# Heavy- and light-chain changes in an antibody Fv against TusD

The target is sulfurtransferase complex subunit TusD from Gammaproteobacteria.

Target sequence: MTLKYAILVSGSPYSSQAHMSAQRFIYACYQQGHTVNSVFFYGDGVYVANQLLSPANDEFQTQREWQQLANNFKVPLHACVTVANKRGILSAEDSELLGQNFHNLAKSFEISGLGSWVTAAATADRQIHFS

Starting antibody, heavy and light chains: VH: EVQLVQSGAEVKKPGASVKVSCKASGYTFTFSWTYWVRQAPGQGLEWIGEIQWEVGLKNFNEKFKSRATLTVDTSTSTAYLELSSLRSEDTAVYYCARDYELEYWGQGTLVTVSS VL: DIQMTQSPSSLSASVGDRVTITCKASQNVDDDVAWFQQKPGKAPKGLIRSTDELVSGVPSRFSGSGSGTDFTLTISSLQPEDFATYYCQQFHGKTWTFGQGTKVEIK

Modelled complex:
């Protein structure tokens, strides 16, 4: 039986295991024949979408692992617009609307409203939160 | 520093199989994929398939799916491509690569298929 | 399968020239394009990932641009070590495909 999962990640990419645990769970989902309809970043989880992240080469590459996973499984990566903007993470579109000359949303990530999460959760068979 | 070291050149007859190895070192990704690409003499590049190290997921170019077997050995950090039912058209340099954008490449393994 | 068509198939240029190579996808591939350099007898080497991101250690004279179906690799001032064959590659579809290559030769 194939199940569809919606994933919410609110833990910090720096000081929690939330991102690695979510990534490991997603790989296991696809191995078992299940799917993930999207990953939604909320709270401090949105920091993973900052293209300026520069972990040392011998540390866990949280952002690059998300980008690889999103490409290989074609899973959307959504960062909550309100929470991301508050934390200084802007898309090119939001930067332009705010009259700014820079933006820092990493590739493969999309800015989205909470309605995107509500829709993903409502259409999924399971909802998993990593914090 | 990421390094991919492949096994040496092979000469095979039509109908035989070949197994190419690709040993990795210095890799920084926790959730790793190895990709296989070949290049026939004087030709462009052709994707064969890919394998995920931790859970064994595989994707194939349909052209090779019935003849290609991809495996990994985590204890030796080595990936393998086995191609069966070889034809003269399979004569090529076979490359392994890592990262979904093929950032790191092995040195290549020449496989020659001749009668 | 998504076809990647490179243009030109070959070109001759002098050291210091600006070189432009284009790649056209048969359908939308978003930003899922990479560029490679290959010298005779050597493995390909990554230059550009995700359309415009320079691979670590690649000189800044290399740049990439484009989106959707039309992509460009530019070498702003050609150096002697840049004479090679260049390939684009899409990783958007289920089957990954490469352009046929562009050979850059010394004039």
């Amino acid at each position: 039986m194939t199940l569809k999962y919606a994933i919410l990640v609110s833990g910090s990419p720096y000081s929690s295991q939330a991102h690695m645990s979510a990534q490991r769970f997603i790989y296991a989902c696809y191995q078992q024949g299940h799917t993930v309809n999207s990953v939604f970043f909320y709270g401090d989880g949105v920091y993973v979408a900052n293209q300026l992240l520069s972990p040392a080469n011998d540390e866990f590459q949280t952002q690059r692992e998300w980008q690889q996973l999103a490409n290989n499984f074609k899973v959307p990566l959504h960062a909550c617009v309100t929470v991301a903007n508050k934390r200084g993470i802007l898309s090119a579109e939001d930067s332009e609307l705010l009259g700014q000359n820079f933006h820092n949303l990493a590739k493969s990530f999309e800015i989205s409203g909470l309605g995107s999460w509500v829709t993903a959760a409502a259409t999924a068979d399971r909802q998993i939160h990593f914090s | 520093e990421v390094q991919l070291v492949q096994s040496g050149a092979e000469v095979k007859k039509p109908g035989a199989s070949v197994k190419v190895s690709c040993k990795a070192s210095g890799y920084t990704f926790t959730f790793s994929w190895t990709y296989w690409v070949r290049q026939a003499p004087g030709q462009g590049l052709e994707w064969i398939g890919e394998i995920q190290w931790e859970v064994g997921l595989k994707n194939f170019n349909e052209k090779f799916k019935s003849r290609a077997t991809l495996t990994v050995d985590t204890s030796t950090s080595t990936a393998y491509l086995e191609l069966s039912s070889l034809r003269s058209e399979d004569t090529a340099v076979y490359y392994c690569a890592r990262d979904y954008e093929l950032e790191y490449w092995g040195q290549g393994t020449l496989v020659t298929v001749s009668s | 399968d998504i076809q990647m068509t490179q243009s030109p198939s070959s070109l001759s240029a002098s050291v210091g020239d600006r070189v432009t190579i284009t790649c056209k996808a048969s359908q939308n591939v978003d930003d899922d394009v990479a560029w490679f350099q290959q010298k005779p007898g050597k493995a390909p080497k990554g230059l550009i990932r995700s359309t415009d991101e320079l691979v670590s250690g690649v000189p800044s004279r290399f740049s990439g641009s484009g989106s959707g179906t039309d992509f460009t690799l530019t070498i702003s001032s050609l150096q002697p070590e840049d004479f090679a064959t260049y390939y684009c590659q899409q990783f958007h579809g289920k089957t990954w495909t490469f352009g046929q290559g562009t050979k850059v030769e010394i004039k």

No binding has been measured here: the structures and the effects described are all computed predictions. Residues are numbered sequentially along each chain as shown.

## Candidate 1: heavy-chain Y100→F

Changing heavy-chain Y100 to phenylalanine leaves the predicted binding about where it was, so the starting design remains the baseline. Residue 100 sits in CDR-H3, where the tyrosine packs against target Q67, Q68 and N71 on a helix. Phenylalanine keeps all three contacts, also packs on target R64, and its backbone hydrogen-bonds to target R64 and Q68. The likely reason for so little effect is that the aromatic ring, common to both residues, supplies most of what this position offers.

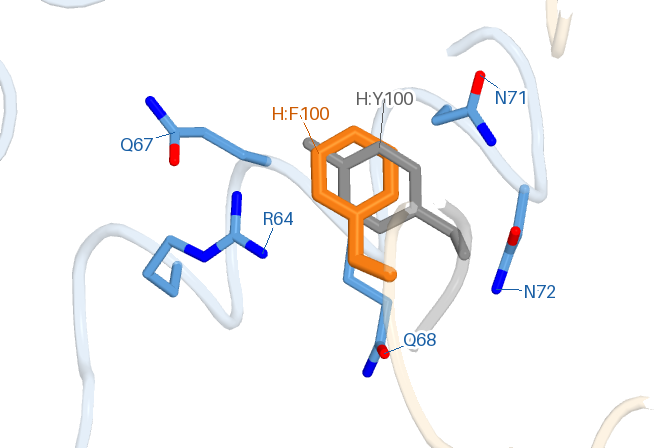
Close-up of heavy-chain Y100→F, with the old side chain in gray, the new one in orange and target residues R64, Q67, Q68, N71 and N72 in blue. Dashes in these pictures mark polar contacts in a single prediction; the text counts only contacts that most of the models share.

## Candidate 2: light-chain K94→R

With light-chain K94 changed to arginine, the model sees essentially no difference in binding, and the baseline stays as it was. Residue 94 is in CDR-L3, but neither the lysine nor the arginine holds a steady contact with the target. The change also preserves the positive charge. A swap between two similar side chains that both stay clear of the target would be expected to matter little.

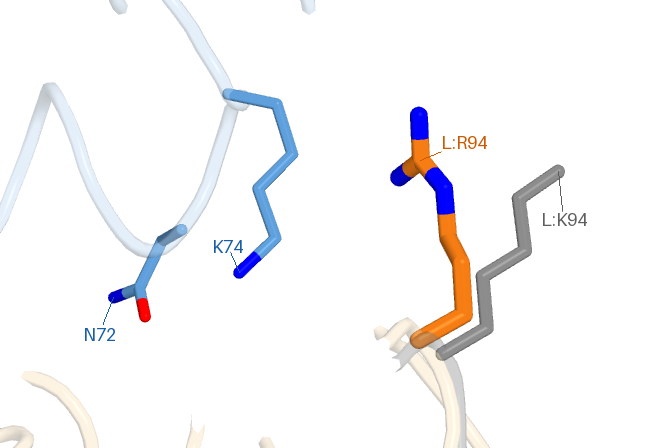
Close-up of light-chain K94→R, with target residues N72 and K74 drawn.

## Candidate 3: heavy-chain V55→Y

Heavy-chain V55→Y makes the design more likely to bind, by the model, and this candidate becomes the new baseline. Position 55 lies in CDR-H2, facing a target helix. The valine packs on target Y27 and Q31; the tyrosine keeps both, adds target A28, and gains a hydrogen bond from its backbone to Q31. Elsewhere, the side chain of heavy-chain N59 now hydrogen-bonds to the backbone of target N72, while the salt bridge from heavy-chain D99 to target R64 disappears, as do the packing of heavy-chain F31 on target M20 and of light-chain E53 on target K107. A larger, aromatic side chain probably covers this part of the helix better than valine does.

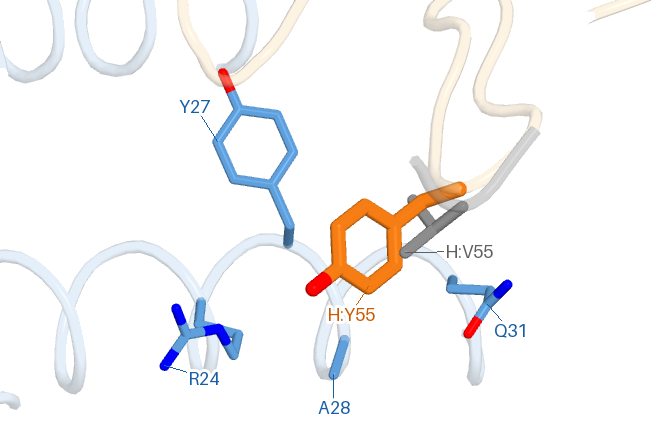
Close-up of heavy-chain V55→Y, with target residues R24, Y27, A28 and Q31 drawn.

## Candidate 4: heavy-chain Y100→F + light-chain S50→L

Combining heavy-chain Y100→F with light-chain S50→L yields no predicted gain or loss, and the baseline is kept. In this baseline, Y100 packs on target R64, Q67, Q68 and N71 and hydrogen-bonds to R64. Phenylalanine retains the packing without the hydrogen bond. In CDR-L2, residue 50 packs on target K107 and hydrogen-bonds to it through its backbone, and leucine does both just as serine does. The unchanged contacts at residue 50 fit the flat result, although the pair cannot show what either change does alone.

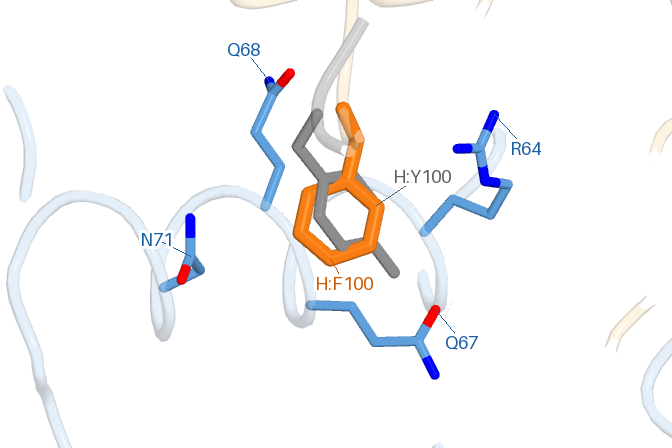
Close-up of heavy-chain Y100→F, with target residues R64, Q67, Q68 and N71 drawn.

## Candidate 5: heavy-chain L57→I + light-chain H92→D

Together, heavy-chain L57→I and light-chain H92→D are predicted to stabilize the complex, and the pair is carried forward as the new baseline. Heavy-chain residue 57, in CDR-H2, packs on target Y30, Q31 and F73 as leucine; isoleucine holds these and also reaches target Y27. Light-chain residue 92, in CDR-L3, gives up its backbone hydrogen bond to target K74, and the aspartate makes only slight contact with that lysine.

Salt bridges now link heavy-chain D99 to target R64, heavy-chain E101 to target K107, and light-chain D32 to target K74. The hydrogen bond from heavy-chain N59 is lost, along with the packing of light-chain S50 on K107, and light-chain R49 no longer sits close to R64, which carries the same charge. More opposite-charge pairing may contribute to the improvement, but the two changes were never separated, so neither can be credited.

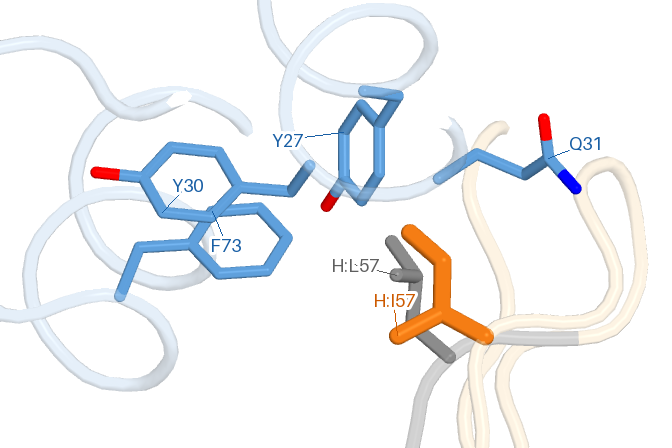
Close-up of heavy-chain L57→I, with target residues Y27, Y30, Q31 and F73 drawn.

## Candidate 6: heavy-chain Y100→F + light-chain D32→I

For heavy-chain Y100→F joined with light-chain D32→I, predicted binding is level with the baseline, which does not change. The tyrosine now hydrogen-bonds to target K107; phenylalanine loses that bond but still packs on target Q67, Q68 and N71, and touches R64. In CDR-L1, replacing D32 with isoleucine swaps a salt bridge with target K74 for packing on target N71. Nearby light-chain D30 forms a salt bridge with K74 instead, which may compensate for the lost charge. The salt bridge between heavy-chain E101 and K107 also goes, light-chain S50 packs on K107 again, and light-chain R49 returns to the neighborhood of like-charged R64.

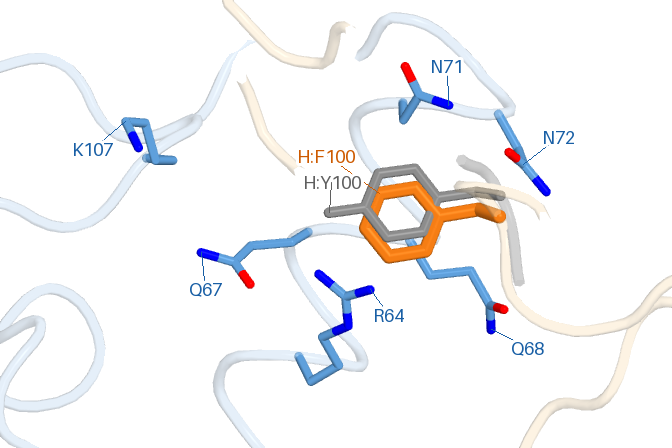
Close-up of heavy-chain Y100→F, with target residues R64, Q67, Q68, N71, N72 and K107 drawn.

## Candidate 7: heavy-chain F31→S + heavy-chain Y35→Q

Changing heavy-chain F31 to serine and heavy-chain Y35 to glutamine is predicted to destabilize the complex severely, so the baseline stands. Both residues belong to CDR-H1. The phenylalanine packs on target Q23, R24, Y27, F60 and E65, and its backbone hydrogen-bonds to E65 and Q68; Y35 hydrogen-bonds to target N72. Neither replacement keeps a steady contact, and the antibody settles in a different modelled position. Heavy-chain F29 loses its packing on E65 and Q68, and heavy-chain T30 its packing on F60. Serine is too small and polar to replace a large aromatic side chain, a likely part of the loss, though the share due to Y35→Q is unknown.

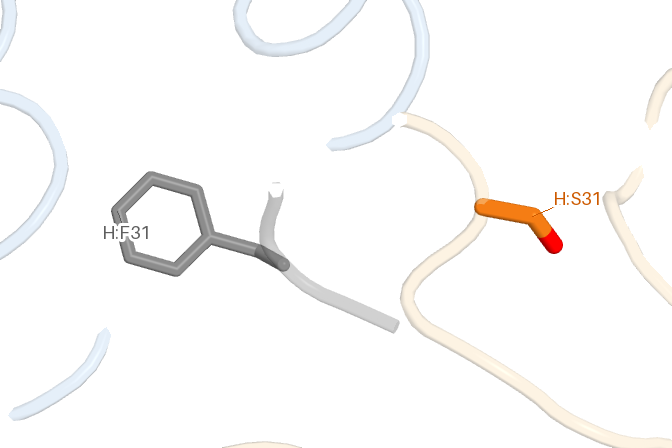
Close-up of heavy-chain F31→S, with the old binder laid onto the new pose and no target residue close enough to be drawn.

## Candidate 8: heavy-chain T30→L + heavy-chain F31→I

The pairing of heavy-chain T30→L with heavy-chain F31→I brings another large predicted loss, and the baseline is retained. In CDR-H1, T30 packs on target F60 and hydrogen-bonds to target E65 through its backbone; L30 has no steady contact. Isoleucine at 31 still packs on target Q23, R24, Y27, F60 and E65, but the backbone hydrogen bonds to E65 and Q68 are gone.

The modelled pose shifts here too: heavy-chain F29 moves from target R64, E65 and Q68 to E59 and F60, and heavy-chain Y35 hydrogen-bonds to Q68. Isoleucine is hydrophobic but not aromatic, so greasy character alone seems insufficient at this loop, although the contribution of T30→L cannot be separated.

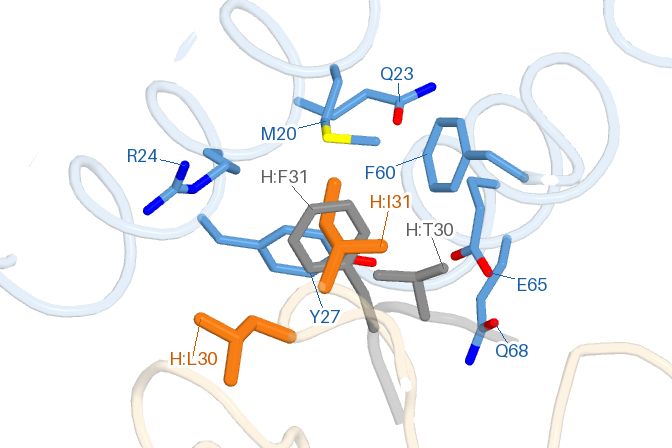
Close-up of heavy-chain T30→L and F31→I, with target residues M20, Q23, R24, Y27, F60, E65 and Q68 drawn.

## Candidate 9: heavy-chain Y100→F

On the current baseline, heavy-chain Y100→F alone is again predicted to be neutral, and nothing is carried forward. Phenylalanine keeps the packing on target Q67, Q68 and N71 but drops the tyrosine's hydrogen bond to target K107. Heavy-chain I57 also loses its contact with target Y27. That polar bond therefore appears to add little in the model, whereas the ring's packing persists.

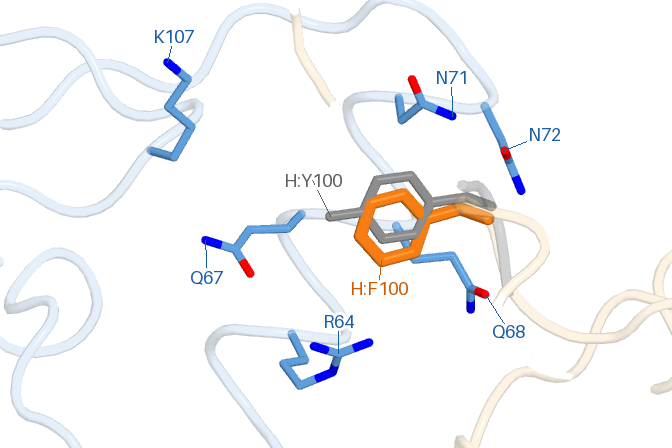
Close-up of heavy-chain Y100→F, with target residues R64, Q67, Q68, N71, N72 and K107 drawn.

## Candidate 10: heavy-chain Y55→T + heavy-chain D99→W

Heavy-chain Y55→T plus heavy-chain D99→W is far less likely to bind, by the model, and the baseline holds. Before the changes, Y55 in CDR-H2 packs on target Y27, A28 and Q31, and D99 in CDR-H3 forms a salt bridge with target R64. Afterward, the predicted arrangement is too uncertain for its contacts to be read. Threonine is smaller than tyrosine, and tryptophan lacks the negative charge that pairs with R64; either loss could contribute, and the pair does not tell them apart.

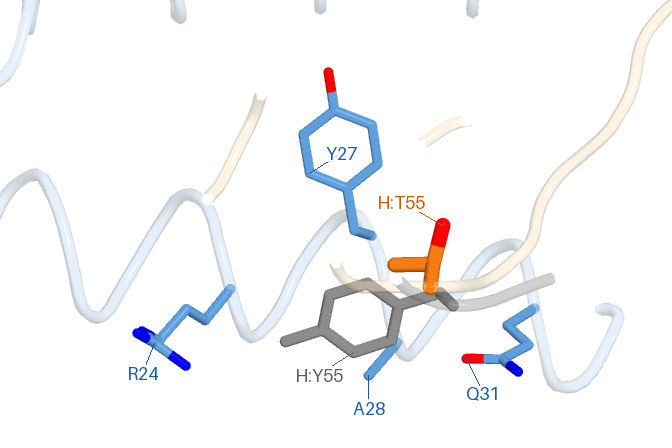
Close-up of heavy-chain Y55→T, with target residues R24, Y27, A28 and Q31 drawn.

## Candidate 11: light-chain K94→R

Retested on the current baseline, light-chain K94→R produces no meaningful predicted shift, and the baseline remains. Once more, neither side chain touches the target steadily. The salt bridge between heavy-chain E101 and target K107 is lost, while heavy-chain Y27 gains packing on target N57. The absence of direct contact at residue 94 is the simplest explanation for the flat outcome.

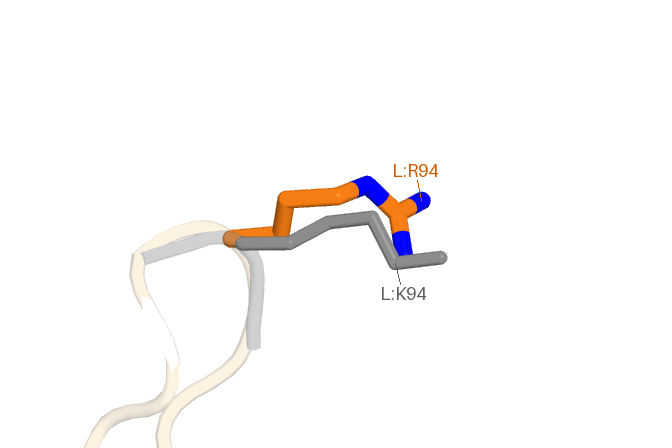
Close-up of light-chain K94→R, with no target residue close enough to be drawn.

## Candidate 12: heavy-chain Y100→F + light-chain F91→S

Heavy-chain Y100→F and light-chain F91→S, taken together, are computed to bind about as well as the baseline, which is unchanged. F100 trades the hydrogen bond to target K107 for packing on R64, alongside Q67, Q68 and N71. In CDR-L3, F91 packs on target N72 and K74; serine loses that packing but hydrogen-bonds to target N71, and the backbone hydrogen bond to K74 survives.

The charge pairs rearrange. Heavy-chain E101 switches from K107 to R64, light-chain D31 pairs with K107, the bridge from light-chain D32 to K74 is lost, and light-chain R49 sits near R64. The retained backbone bond and new polar contact may offset the missing ring.

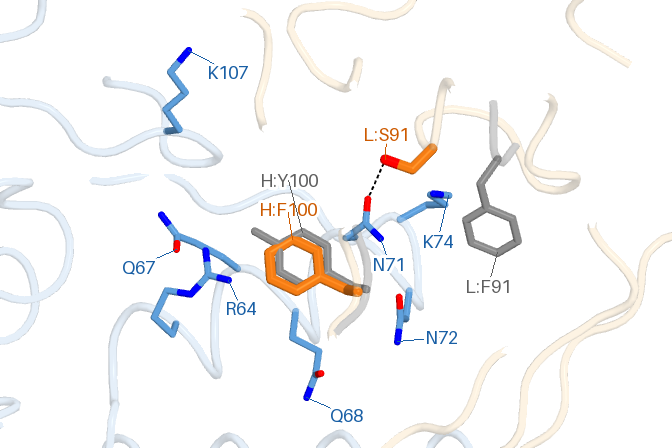
Close-up of heavy-chain Y100→F and light-chain F91→S, with target residues R64, Q67, Q68, N71, N72, K74 and K107 drawn.

## Candidate 13: heavy-chain F29→S + heavy-chain Y100→W

Heavy-chain F29→S with heavy-chain Y100→W comes out even with the baseline in predicted binding, so no change is adopted. F29, in CDR-H1, packs on target R64, E65 and Q68; serine leaves only faint contact with E65 and Q68. Tryptophan at 100 keeps the packing on target Q67, Q68 and N71 without the hydrogen bond to K107. Heavy-chain E103 gains a salt bridge with R64, while heavy-chain E101 loses its own with K107 and the backbone of heavy-chain F31 loses its bond to E65. These contacts do not clearly explain why the weakened packing at 29 costs so little.

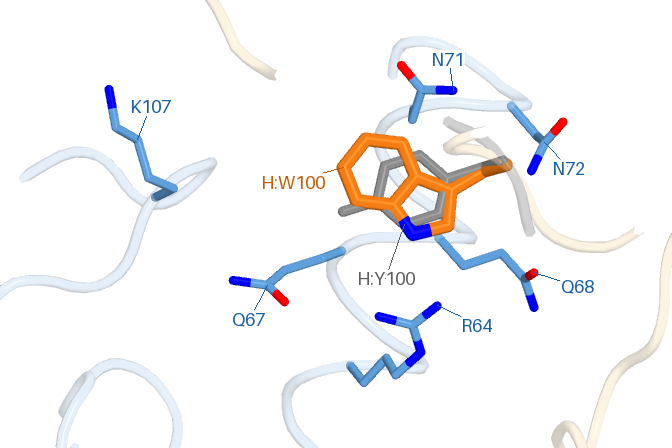
Close-up of heavy-chain Y100→W, with target residues R64, Q67, Q68, N71, N72 and K107 drawn.

## Candidate 14: heavy-chain Y55→E

A single change, heavy-chain Y55→E, carries a large predicted loss, and the baseline is left in place. Glutamate still packs on target Y27 and Q31 but no longer on A28. Because most of the contacts remain, their number alone does not account for the size of the drop. A charged side chain in place of an aromatic one is probably a poor match for this surface.

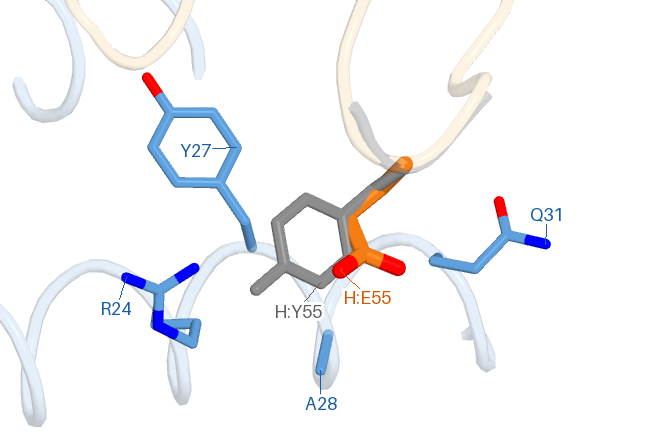
Close-up of heavy-chain Y55→E, with target residues R24, Y27, A28 and Q31 drawn.

## Overall best design

The best design carries heavy-chain V55→Y and L57→I with light-chain H92→D. By the model, it is far more likely to bind than the starting antibody.

Final antibody, heavy and light chains: VH: EVQLVQSGAEVKKPGASVKVSCKASGYTFTFSWTYWVRQAPGQGLEWIGEIQWEYGIKNFNEKFKSRATLTVDTSTSTAYLELSSLRSEDTAVYYCARDYELEYWGQGTLVTVSS VL: DIQMTQSPSSLSASVGDRVTITCKASQNVDDDVAWFQQKPGKAPKGLIRSTDELVSGVPSRFSGSGSGTDFTLTISSLQPEDFATYYCQQFDGKTWTFGQGTKVEIK

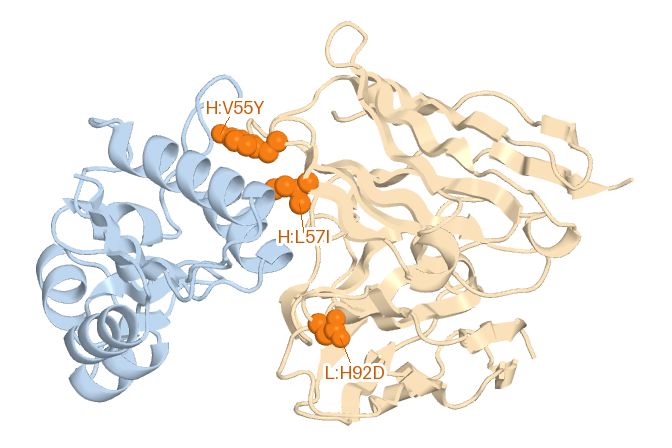
The whole final complex, with the target in pale blue, the binder in pale orange and the side chains that differ from the start as orange spheres.

## What this target wants from a binder

The predictions favor an antibody whose heavy chain lays aromatic and hydrophobic side chains across the target's helices. The clearest lesson is at heavy-chain 55, beside target Y27, A28 and Q31: tyrosine is favored over valine, and glutamate should be avoided. Threonine there is doubtful, having been tried only alongside D99→W.

At heavy-chain 31, the predictions favor keeping phenylalanine, with its broad packing and backbone bonds to target E65 and Q68. Serine and isoleucine both accompany large losses, but each came with a second CDR-H1 change. Heavy-chain 100 needs an aromatic ring more than a hydroxyl: phenylalanine is repeatedly neutral, and tryptophan looks tolerable in a pair. Isoleucine at heavy-chain 57 suits the patch formed by target Y27, Y30, Q31 and F73, though its benefit is not separated from that of light-chain H92→D.

Target R64, K74 and K107 are positively charged, so nearby acids such as heavy-chain D99 and E101 and light-chain D32 are reasonable to keep. No single one is shown to be essential, as these salt bridges often shift or vanish without a predicted penalty. Light-chain 94 offers little leverage between lysine and arginine, while light-chain 50 and 91 tolerate the changes tried in combination.